Mutating a nanobody against a Rhodococcus cupin protein

The target was the (S)-ureidoglycine aminohydrolase cupin domain-containing protein from Rhodococcus.

Target sequence: MTGVVAWQSGPHTEARTTNLDYHRLPDEQVVHGPAPRVGERVLGDFAGTTVGVWEIEPSISSDVEIDEVFVVLSGHATVQFEDGTPDLELVPGSVVRVRSGQKTRWIVRETLRKVFVAAASD

Starting nanobody (both chains numbered sequentially): DVQLVESGGGSVQAGGSLRLSCAASGRTFILFVMAWFRQAPGKEREFVVAINLVVGRTSYADSVKGRFTISVDNAKDTVYLQMNSLKPEDTAVYYCAARISHKHSPWRYDYWGLGTQVTVSS

Structure prediction before any mutation:
Amino acid sequence: MTGVVAWQSGPHTEARTTNLDYHRLPDEQVVHGPAPRVGERVLGDFAGTTVGVWEIEPSISSDVEIDEVFVVLSGHATVQFEDGTPDLELVPGSVVRVRSGQKTRWIVRETLRKVFVAAASD
Amino acid sequence: DVQLVESGGGSVQAGGSLRLSCAASGRTFILFVMAWFRQAPGKEREFVVAINLVVGRTSYADSVKGRFTISVDNAKDTVYLQMNSLKPEDTAVYYCAARISHKHSPWRYDYWGLGTQVTVSS
């Protein structure tokens, strides 16, 4: 119950321009260069998922993915996978499914903003 | 579902060394970062060190830099904390922590051990 986020706005949010809460990416997640700011706004929970908007400044960072689908709204990045999956070029309109446990590197060339639908945290 | 178990704590005189271990079990393939935190009586828990399990990058608190070294044995899902040149102010319960991908909340640690006591006497 306490992990469920009630839907925070009416039936419509303009994801391209909504204000986000920004924080610096922890240093250990940065592969190279200075830590970028990451912005996030959780819209709410839906059907066992969390839906939100996310943004990251140009940077090179690493991740171990969770189960998530996202749609890129703006920006450009390359996502590299350790598991042999070919490099993925992210551009506006890209719809992507990443799976829990995939080890990735994100090379963000232009500030990337996405709508995400991710497995809710336990 | 991940469990973290610390070992290696104990008592040592100032100037001495200890090596802590943290063994992870369960769905360890989802883990992105492992870290050590510590808490002395009457103080807030503080960050000690983290290691990125994808690229091996580390981040150390200034108070331990040059004295403590984190390492990982990927085959055993175990991280180690080598603590050298110990000081009485290093006395604390040391907690192993692990984070899955939360680019959406990149500072949150999802799994915690029960802690191991380190006592440094002058």

Nothing here was measured; every structure and outcome is a prediction.

The first mutant was S101->L + K103->F, in CDR3. S101 had hydrogen-bonded to target D63, while K103 lay against target W54 and formed salt bridges with D63 and E65. With both engineered in, the target was predicted to find the nanobody a far looser partner. No reliable pose emerged, possibly because two greasy side chains could not satisfy that acidic patch.

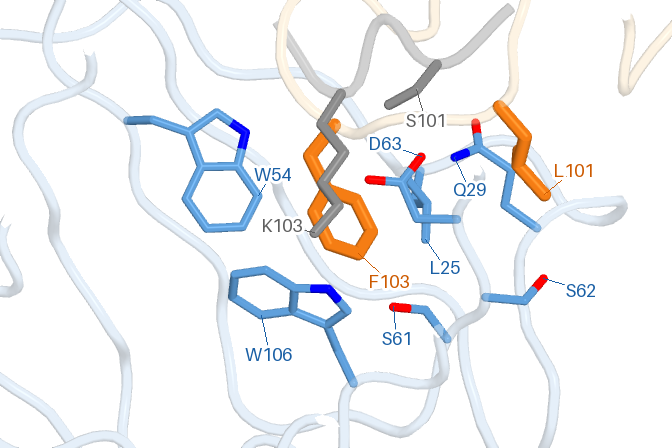
S101->L + K103->F near target W54 and D63, with old side chains gray, new ones orange and target residues blue. These views use one predicted model apiece and draw its polar contacts as dashes; the description keeps to bonds found in a majority of the models.

In F32->S + I100->V, the CDR1 phenylalanine had covered target Q29, S62, D63 and V64, while I100 had no steady contact. This form performed about on a par with the baseline in the model and was not kept. S32 reached only V64, and V100 grazed target I66. Binder S59 gained contact with target E28, perhaps offsetting some of the loss.

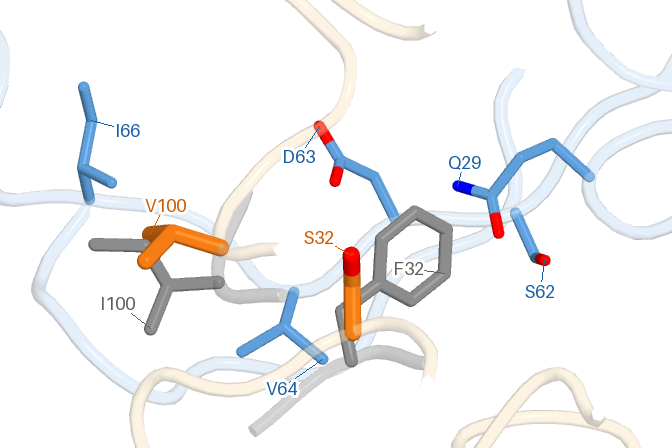
F32->S + I100->V near target Q29, S62 and V64.

W107->R replaced a CDR3 tryptophan that rested on target H23. Predicted binding strength was higher, and this became the baseline. The pose shifted, R107 only brushed target T2, and binder H104 and P106 lost contacts, so the contacts did not explain the gain.

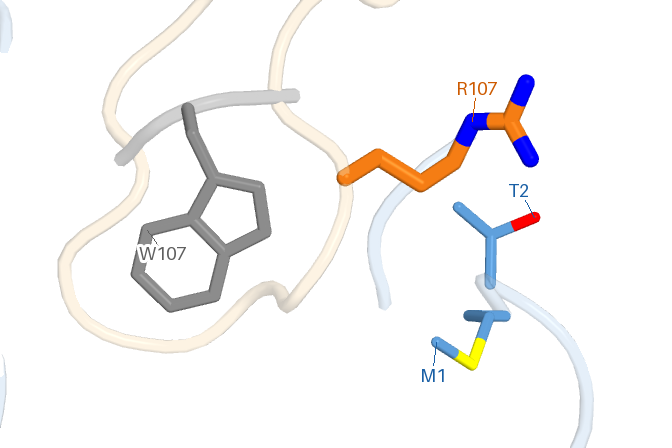
W107->R near target M1 and T2, with the old binder overlaid on the new pose.

Next came V54->I + R107->E. V54, in CDR2, had leaned on the target's K103, and R107 had skimmed T2. On this prediction, the pair made binding much weaker, with no dependable pose. Isoleucine may have crowded its site, or glutamate may have been repelled by this acidic target.

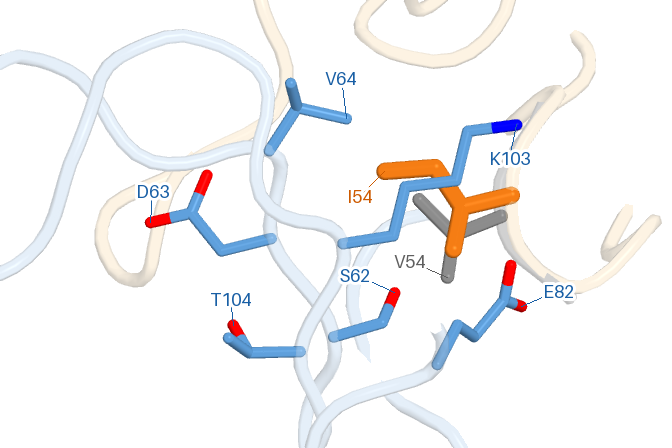
V54->I near target S62 and K103, overlaid on the baseline pose.

A50->Y + Y111->L changed a CDR2 alanine touching target E28 and a CDR3 tyrosine with no steady contact. Following these mutations, predicted binding was enhanced, and both were kept. Y50 lay against E28, while L111 made no lasting contact. The pose shifted, bringing binder I30 onto target V64 and G101 and giving binder L53 a backbone hydrogen bond to target K103. That reseating plausibly helped.

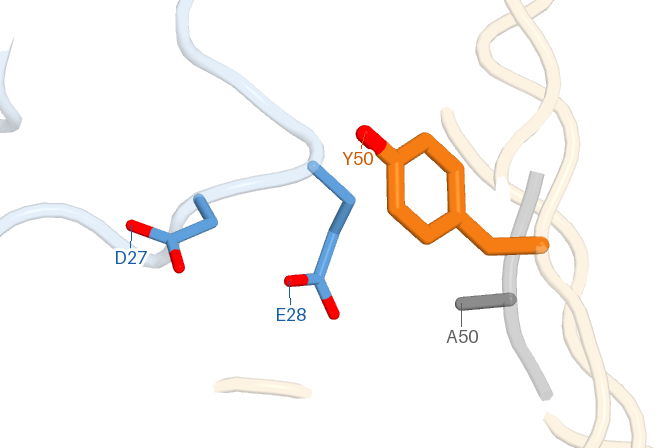
A50->Y near target D27 and E28.

R57->Y + R108->W removed two arginines. R57 had hydrogen-bonded to the backbone of target V30 and V31, and R108 had touched target P26 and formed a salt bridge with E28. The model made this a far looser partner for the target and could not place it with confidence. Losing two positive charges beside acidic D27 and E28 was a likely cause.

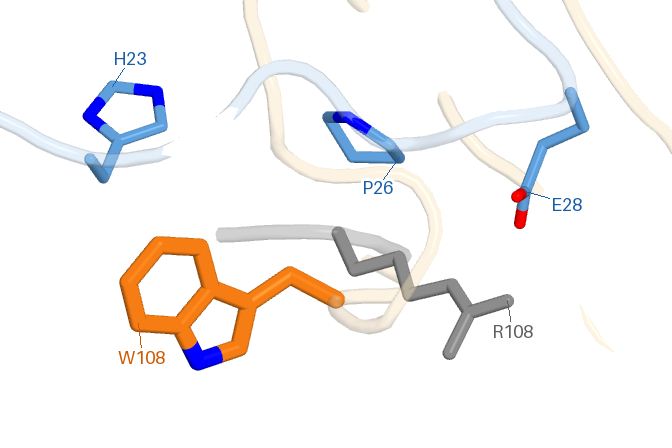
R108->W near target P26 and E28, overlaid on the baseline pose.

R57->K + H102->G changed the same backbone-binding arginine, plus a histidine that hydrogen-bonded to target D63 and the V64 backbone. This form was predicted to outperform the baseline and replaced it. K57 bonded to the backbone of target D27 and V30 and added a salt bridge to D27, while G102 bonded to D63 through its backbone. Binder Y50 and R99 gained hydrogen bonds to target D27 and Q29, respectively. The richer network around D27 may explain the gain, though neither mutation was tried alone.

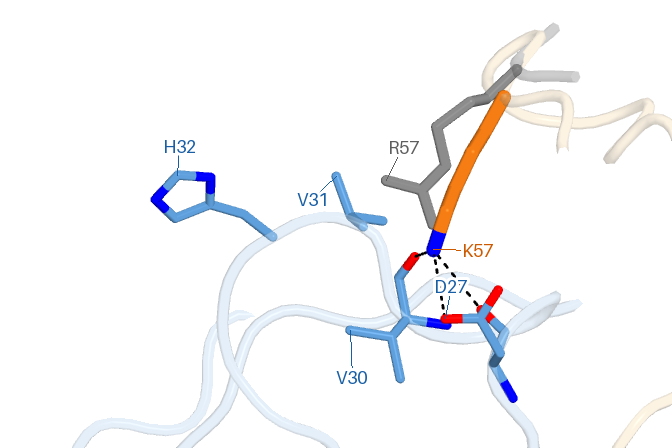
R57->K near target D27, V30 and V31.

In K57->H + H104->M, the lysine had held target D27 and V30, while H104 had hydrogen-bonded to target E40 and E68 and nestled against W54 and F116. Computed binding strength was far below the baseline's. H57 touched only V31, M104 touched only F116, and Y50 lost D27. Histidine is mostly uncharged and methionine is a poor hydrogen-bonding partner, so two polar anchors probably failed together.

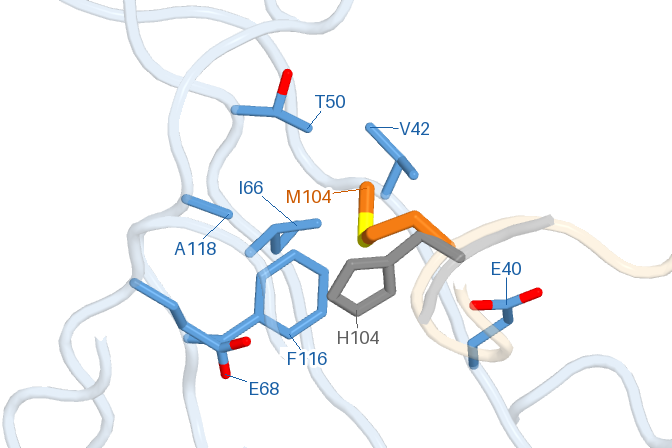
H104->M near target E40, E68 and F116.

F32->Y + Y50->A altered the ring covering target Q29 and S62 to V64, and the tyrosine holding target D27 and E28. On this prediction, binding became much weaker. Y32 kept its contacts and added hydrogen bonds to S62, but A50 had no steady partner and K57 lost its salt bridge. That suggested Y50 had come to support the D27 network, although Y32 could have shared the blame.

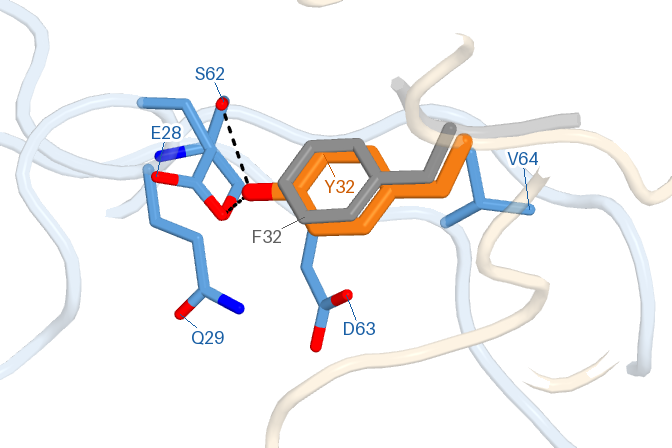
F32->Y near target Q29, S62 and V64.

R99->K + I100->F changed an arginine hydrogen-bonded to target Q29 and an isoleucine grazing target V64. Modelled binding was enhanced, and the pair was carried forward. K99 and F100 only brushed those same residues, while binder K103 gained contact with target W106. A subtle adjustment of CDR3 was possible, but the contacts offered little explanation.

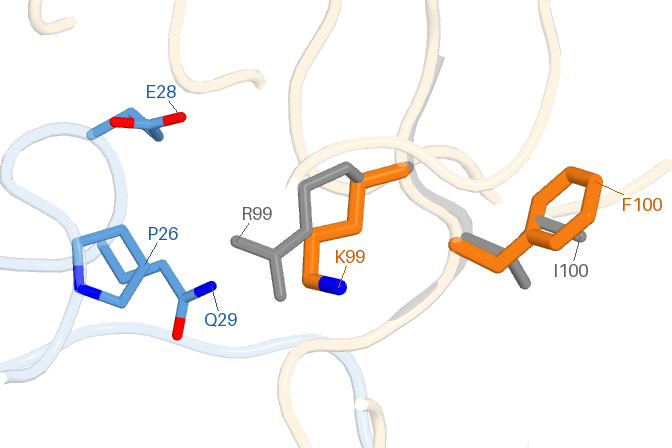
R99->K + I100->F near target P26, E28 and Q29.

K103->S shortened the binder lysine that lay against target W54, I66 and W106 and formed salt bridges with D63 and E65. The target was predicted to find this an essentially unchanged partner, so lysine stayed. S103 hydrogen-bonded to both acids and still touched I66. Apparently a neutral hydrogen-bond donor could stand in for the charge here.

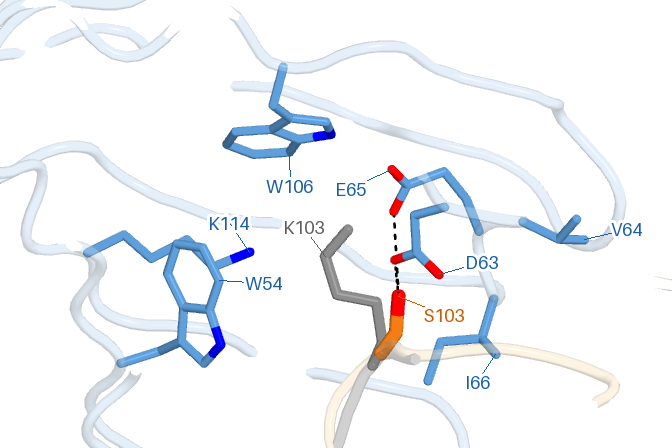
K103->S near target W54, D63 and E65.

In Y50->S + V54->P, the tyrosine had engaged target D27 and E28, and the valine had sat on target S62 and K103. This form performed far worse than the baseline in the model, yielding no trustworthy pose. Serine probably lacked the reach for D27, and proline may have distorted CDR2.

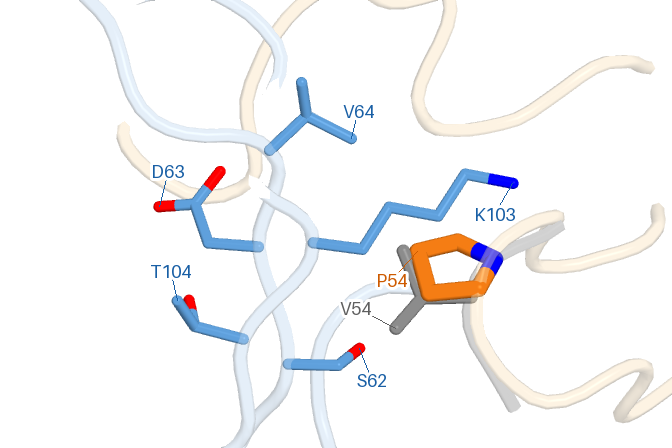
V54->P near target S62 and K103, overlaid on the baseline pose.

F32->L + S101->D changed the ring over target Q29 and S62 to V64, and a serine by then hydrogen-bonded to the V64 backbone. Predicted binding strength was much lower. L32 kept the same partners, but D101 had no steady contact, and binder Y50 and K57 lost their hydrogen bond and salt bridge to target D27. Aspartate near acidic D63 and E65 was the likelier culprit.

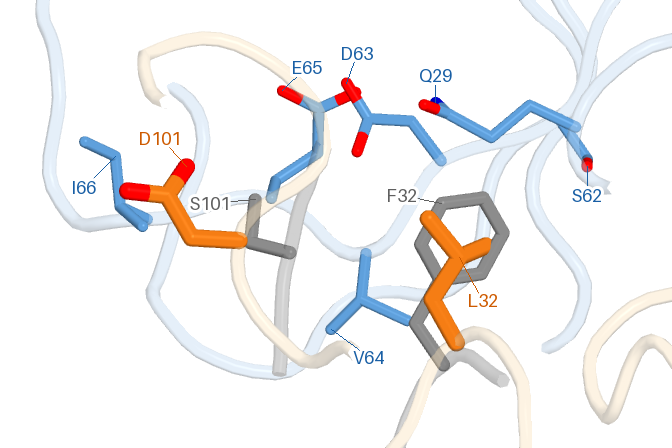
F32->L + S101->D near target D63, V64 and E65.

V55->E replaced a CDR2 valine resting against target V31 and R105. On this prediction, the mutation alone made binding far weaker, and no credible pose was found. Despite the nearby arginine, the site seemed to prefer a compact nonpolar group, perhaps because a carboxylate is costly to bury against V31.

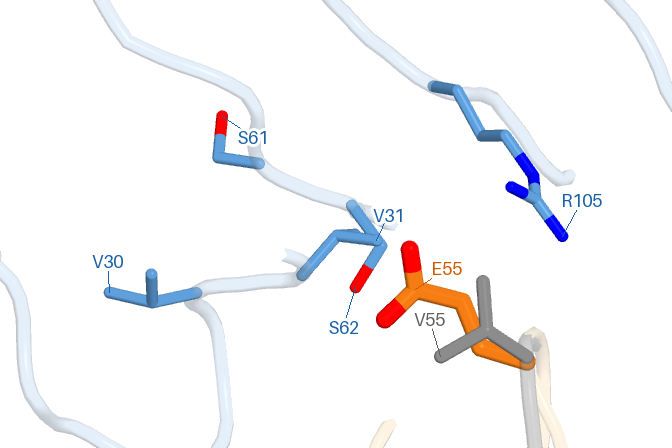
V55->E near target V31 and R105, overlaid on the baseline pose.

In N52->Y + F100->I, the CDR2 asparagine had hydrogen-bonded to target S62 and the E28 backbone, while F100 had just grazed V64. Following these mutations, predicted binding was greatly reduced, with no settled pose. Earlier baselines had tolerated I100, so suspicion fell on tyrosine being too bulky for the asparagine's bridging role.

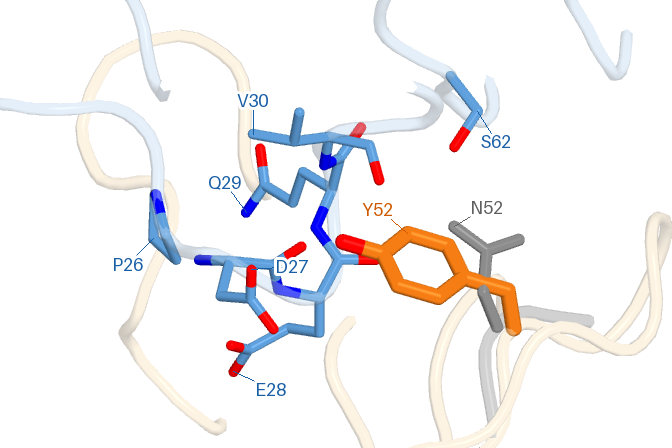
N52->Y near target E28 and S62, overlaid on the baseline pose.

K57->Y + K99->Y exchanged the lysine bound to target D27 and V30, and another lightly touching Q29. The target was predicted to find this a much looser partner, and the pose was unresolved. Every mutant without lysine or arginine at 57 had fared badly, suggesting a need for positive charge, though each carried a second mutation.

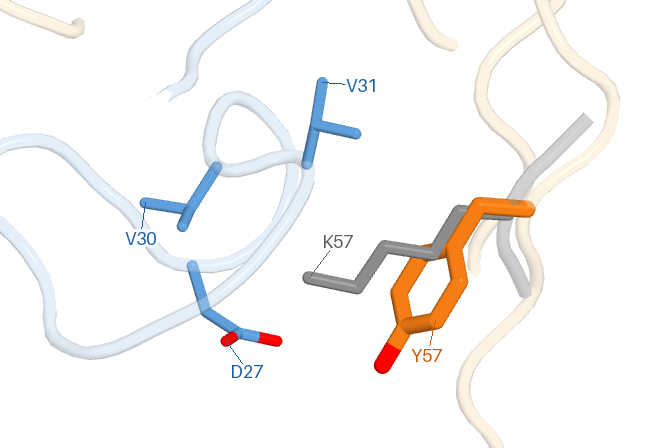
K57->Y near target D27, V30 and V31, overlaid on the baseline pose.

Y50->E + V54->Q changed the tyrosine on target D27 and E28 and the valine on target S62 and K103. In the model this form performed far below the baseline and had no convincing pose. Glutamate would have faced two acids, and glutamine may have fitted the valine's site poorly.

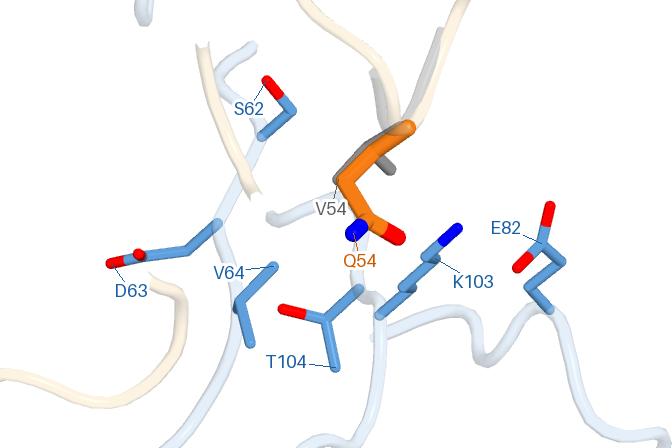
V54->Q near target S62 and K103, overlaid on the baseline pose.

N52->R + S101->P replaced the asparagine bridging target E28 and S62 and the serine bonded to the V64 backbone. Computed binding strength was far lower, without a reliable pose. Arginine was probably too long for the bridge, and proline could not donate a hydrogen bond.

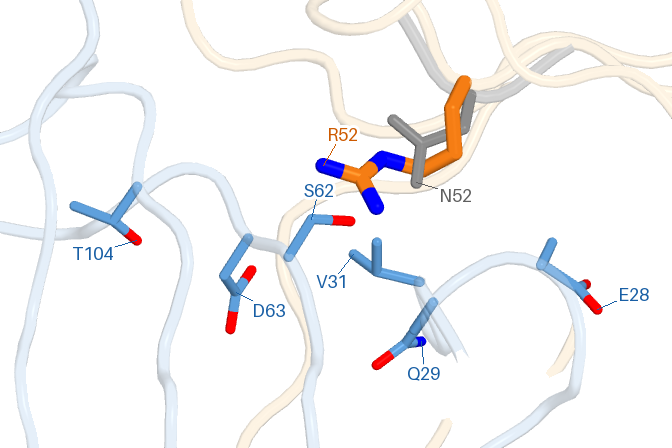
N52->R near target E28 and S62, overlaid on the baseline pose.

The best design overall carried A50->Y + R57->K + R99->K + I100->F + H102->G + W107->R + Y111->L. It was predicted to bind far better than the starting nanobody, with a confidently modelled interface.

Final sequence: DVQLVESGGGSVQAGGSLRLSCAASGRTFILFVMAWFRQAPGKEREFVVYINLVVGKTSYADSVKGRFTISVDNAKDTVYLQMNSLKPEDTAVYYCAAKFSGKHSPRRYDLWGLGTQVTVSS

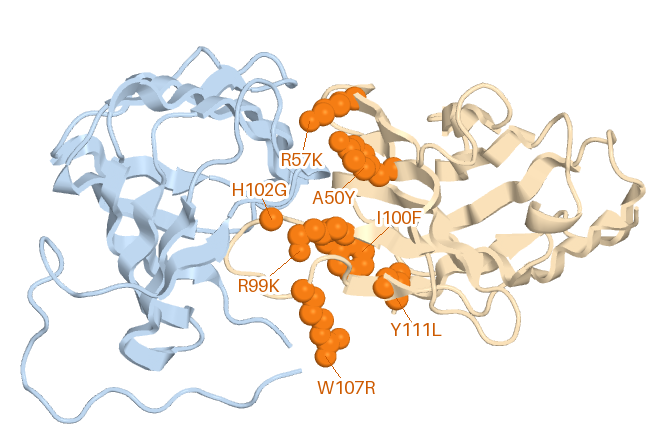
The final complex, target pale blue and binder pale orange, with mutated side chains as orange spheres.

Overall, the predictions favored hydrogen-bond donors and positive charges facing the target's acids. At target D27 and E28, that meant binder Y50, K57, R108 and Y109, with a small asparagine at 52 bridging to target S62. Along target D63 to E65, it meant serine at binder 101, a backbone bond from G102, and lysine or serine at 103. Binder H104 suited the mixed acidic and aromatic site around target E40, E68, W54 and F116. Nonpolar contact came from binder I30, F32, V33, V54 and V55, although 32 had accepted serine early on.

The predictions disfavored added acids, prolines at binder 54 or 101, bulk at 52, replacing either CDR2 valine, and losing the ring at 50 or the charge at 57 once the D27 network had formed. Of those warnings, only V55->E rested on a single mutation; the rest were inferred from pairs.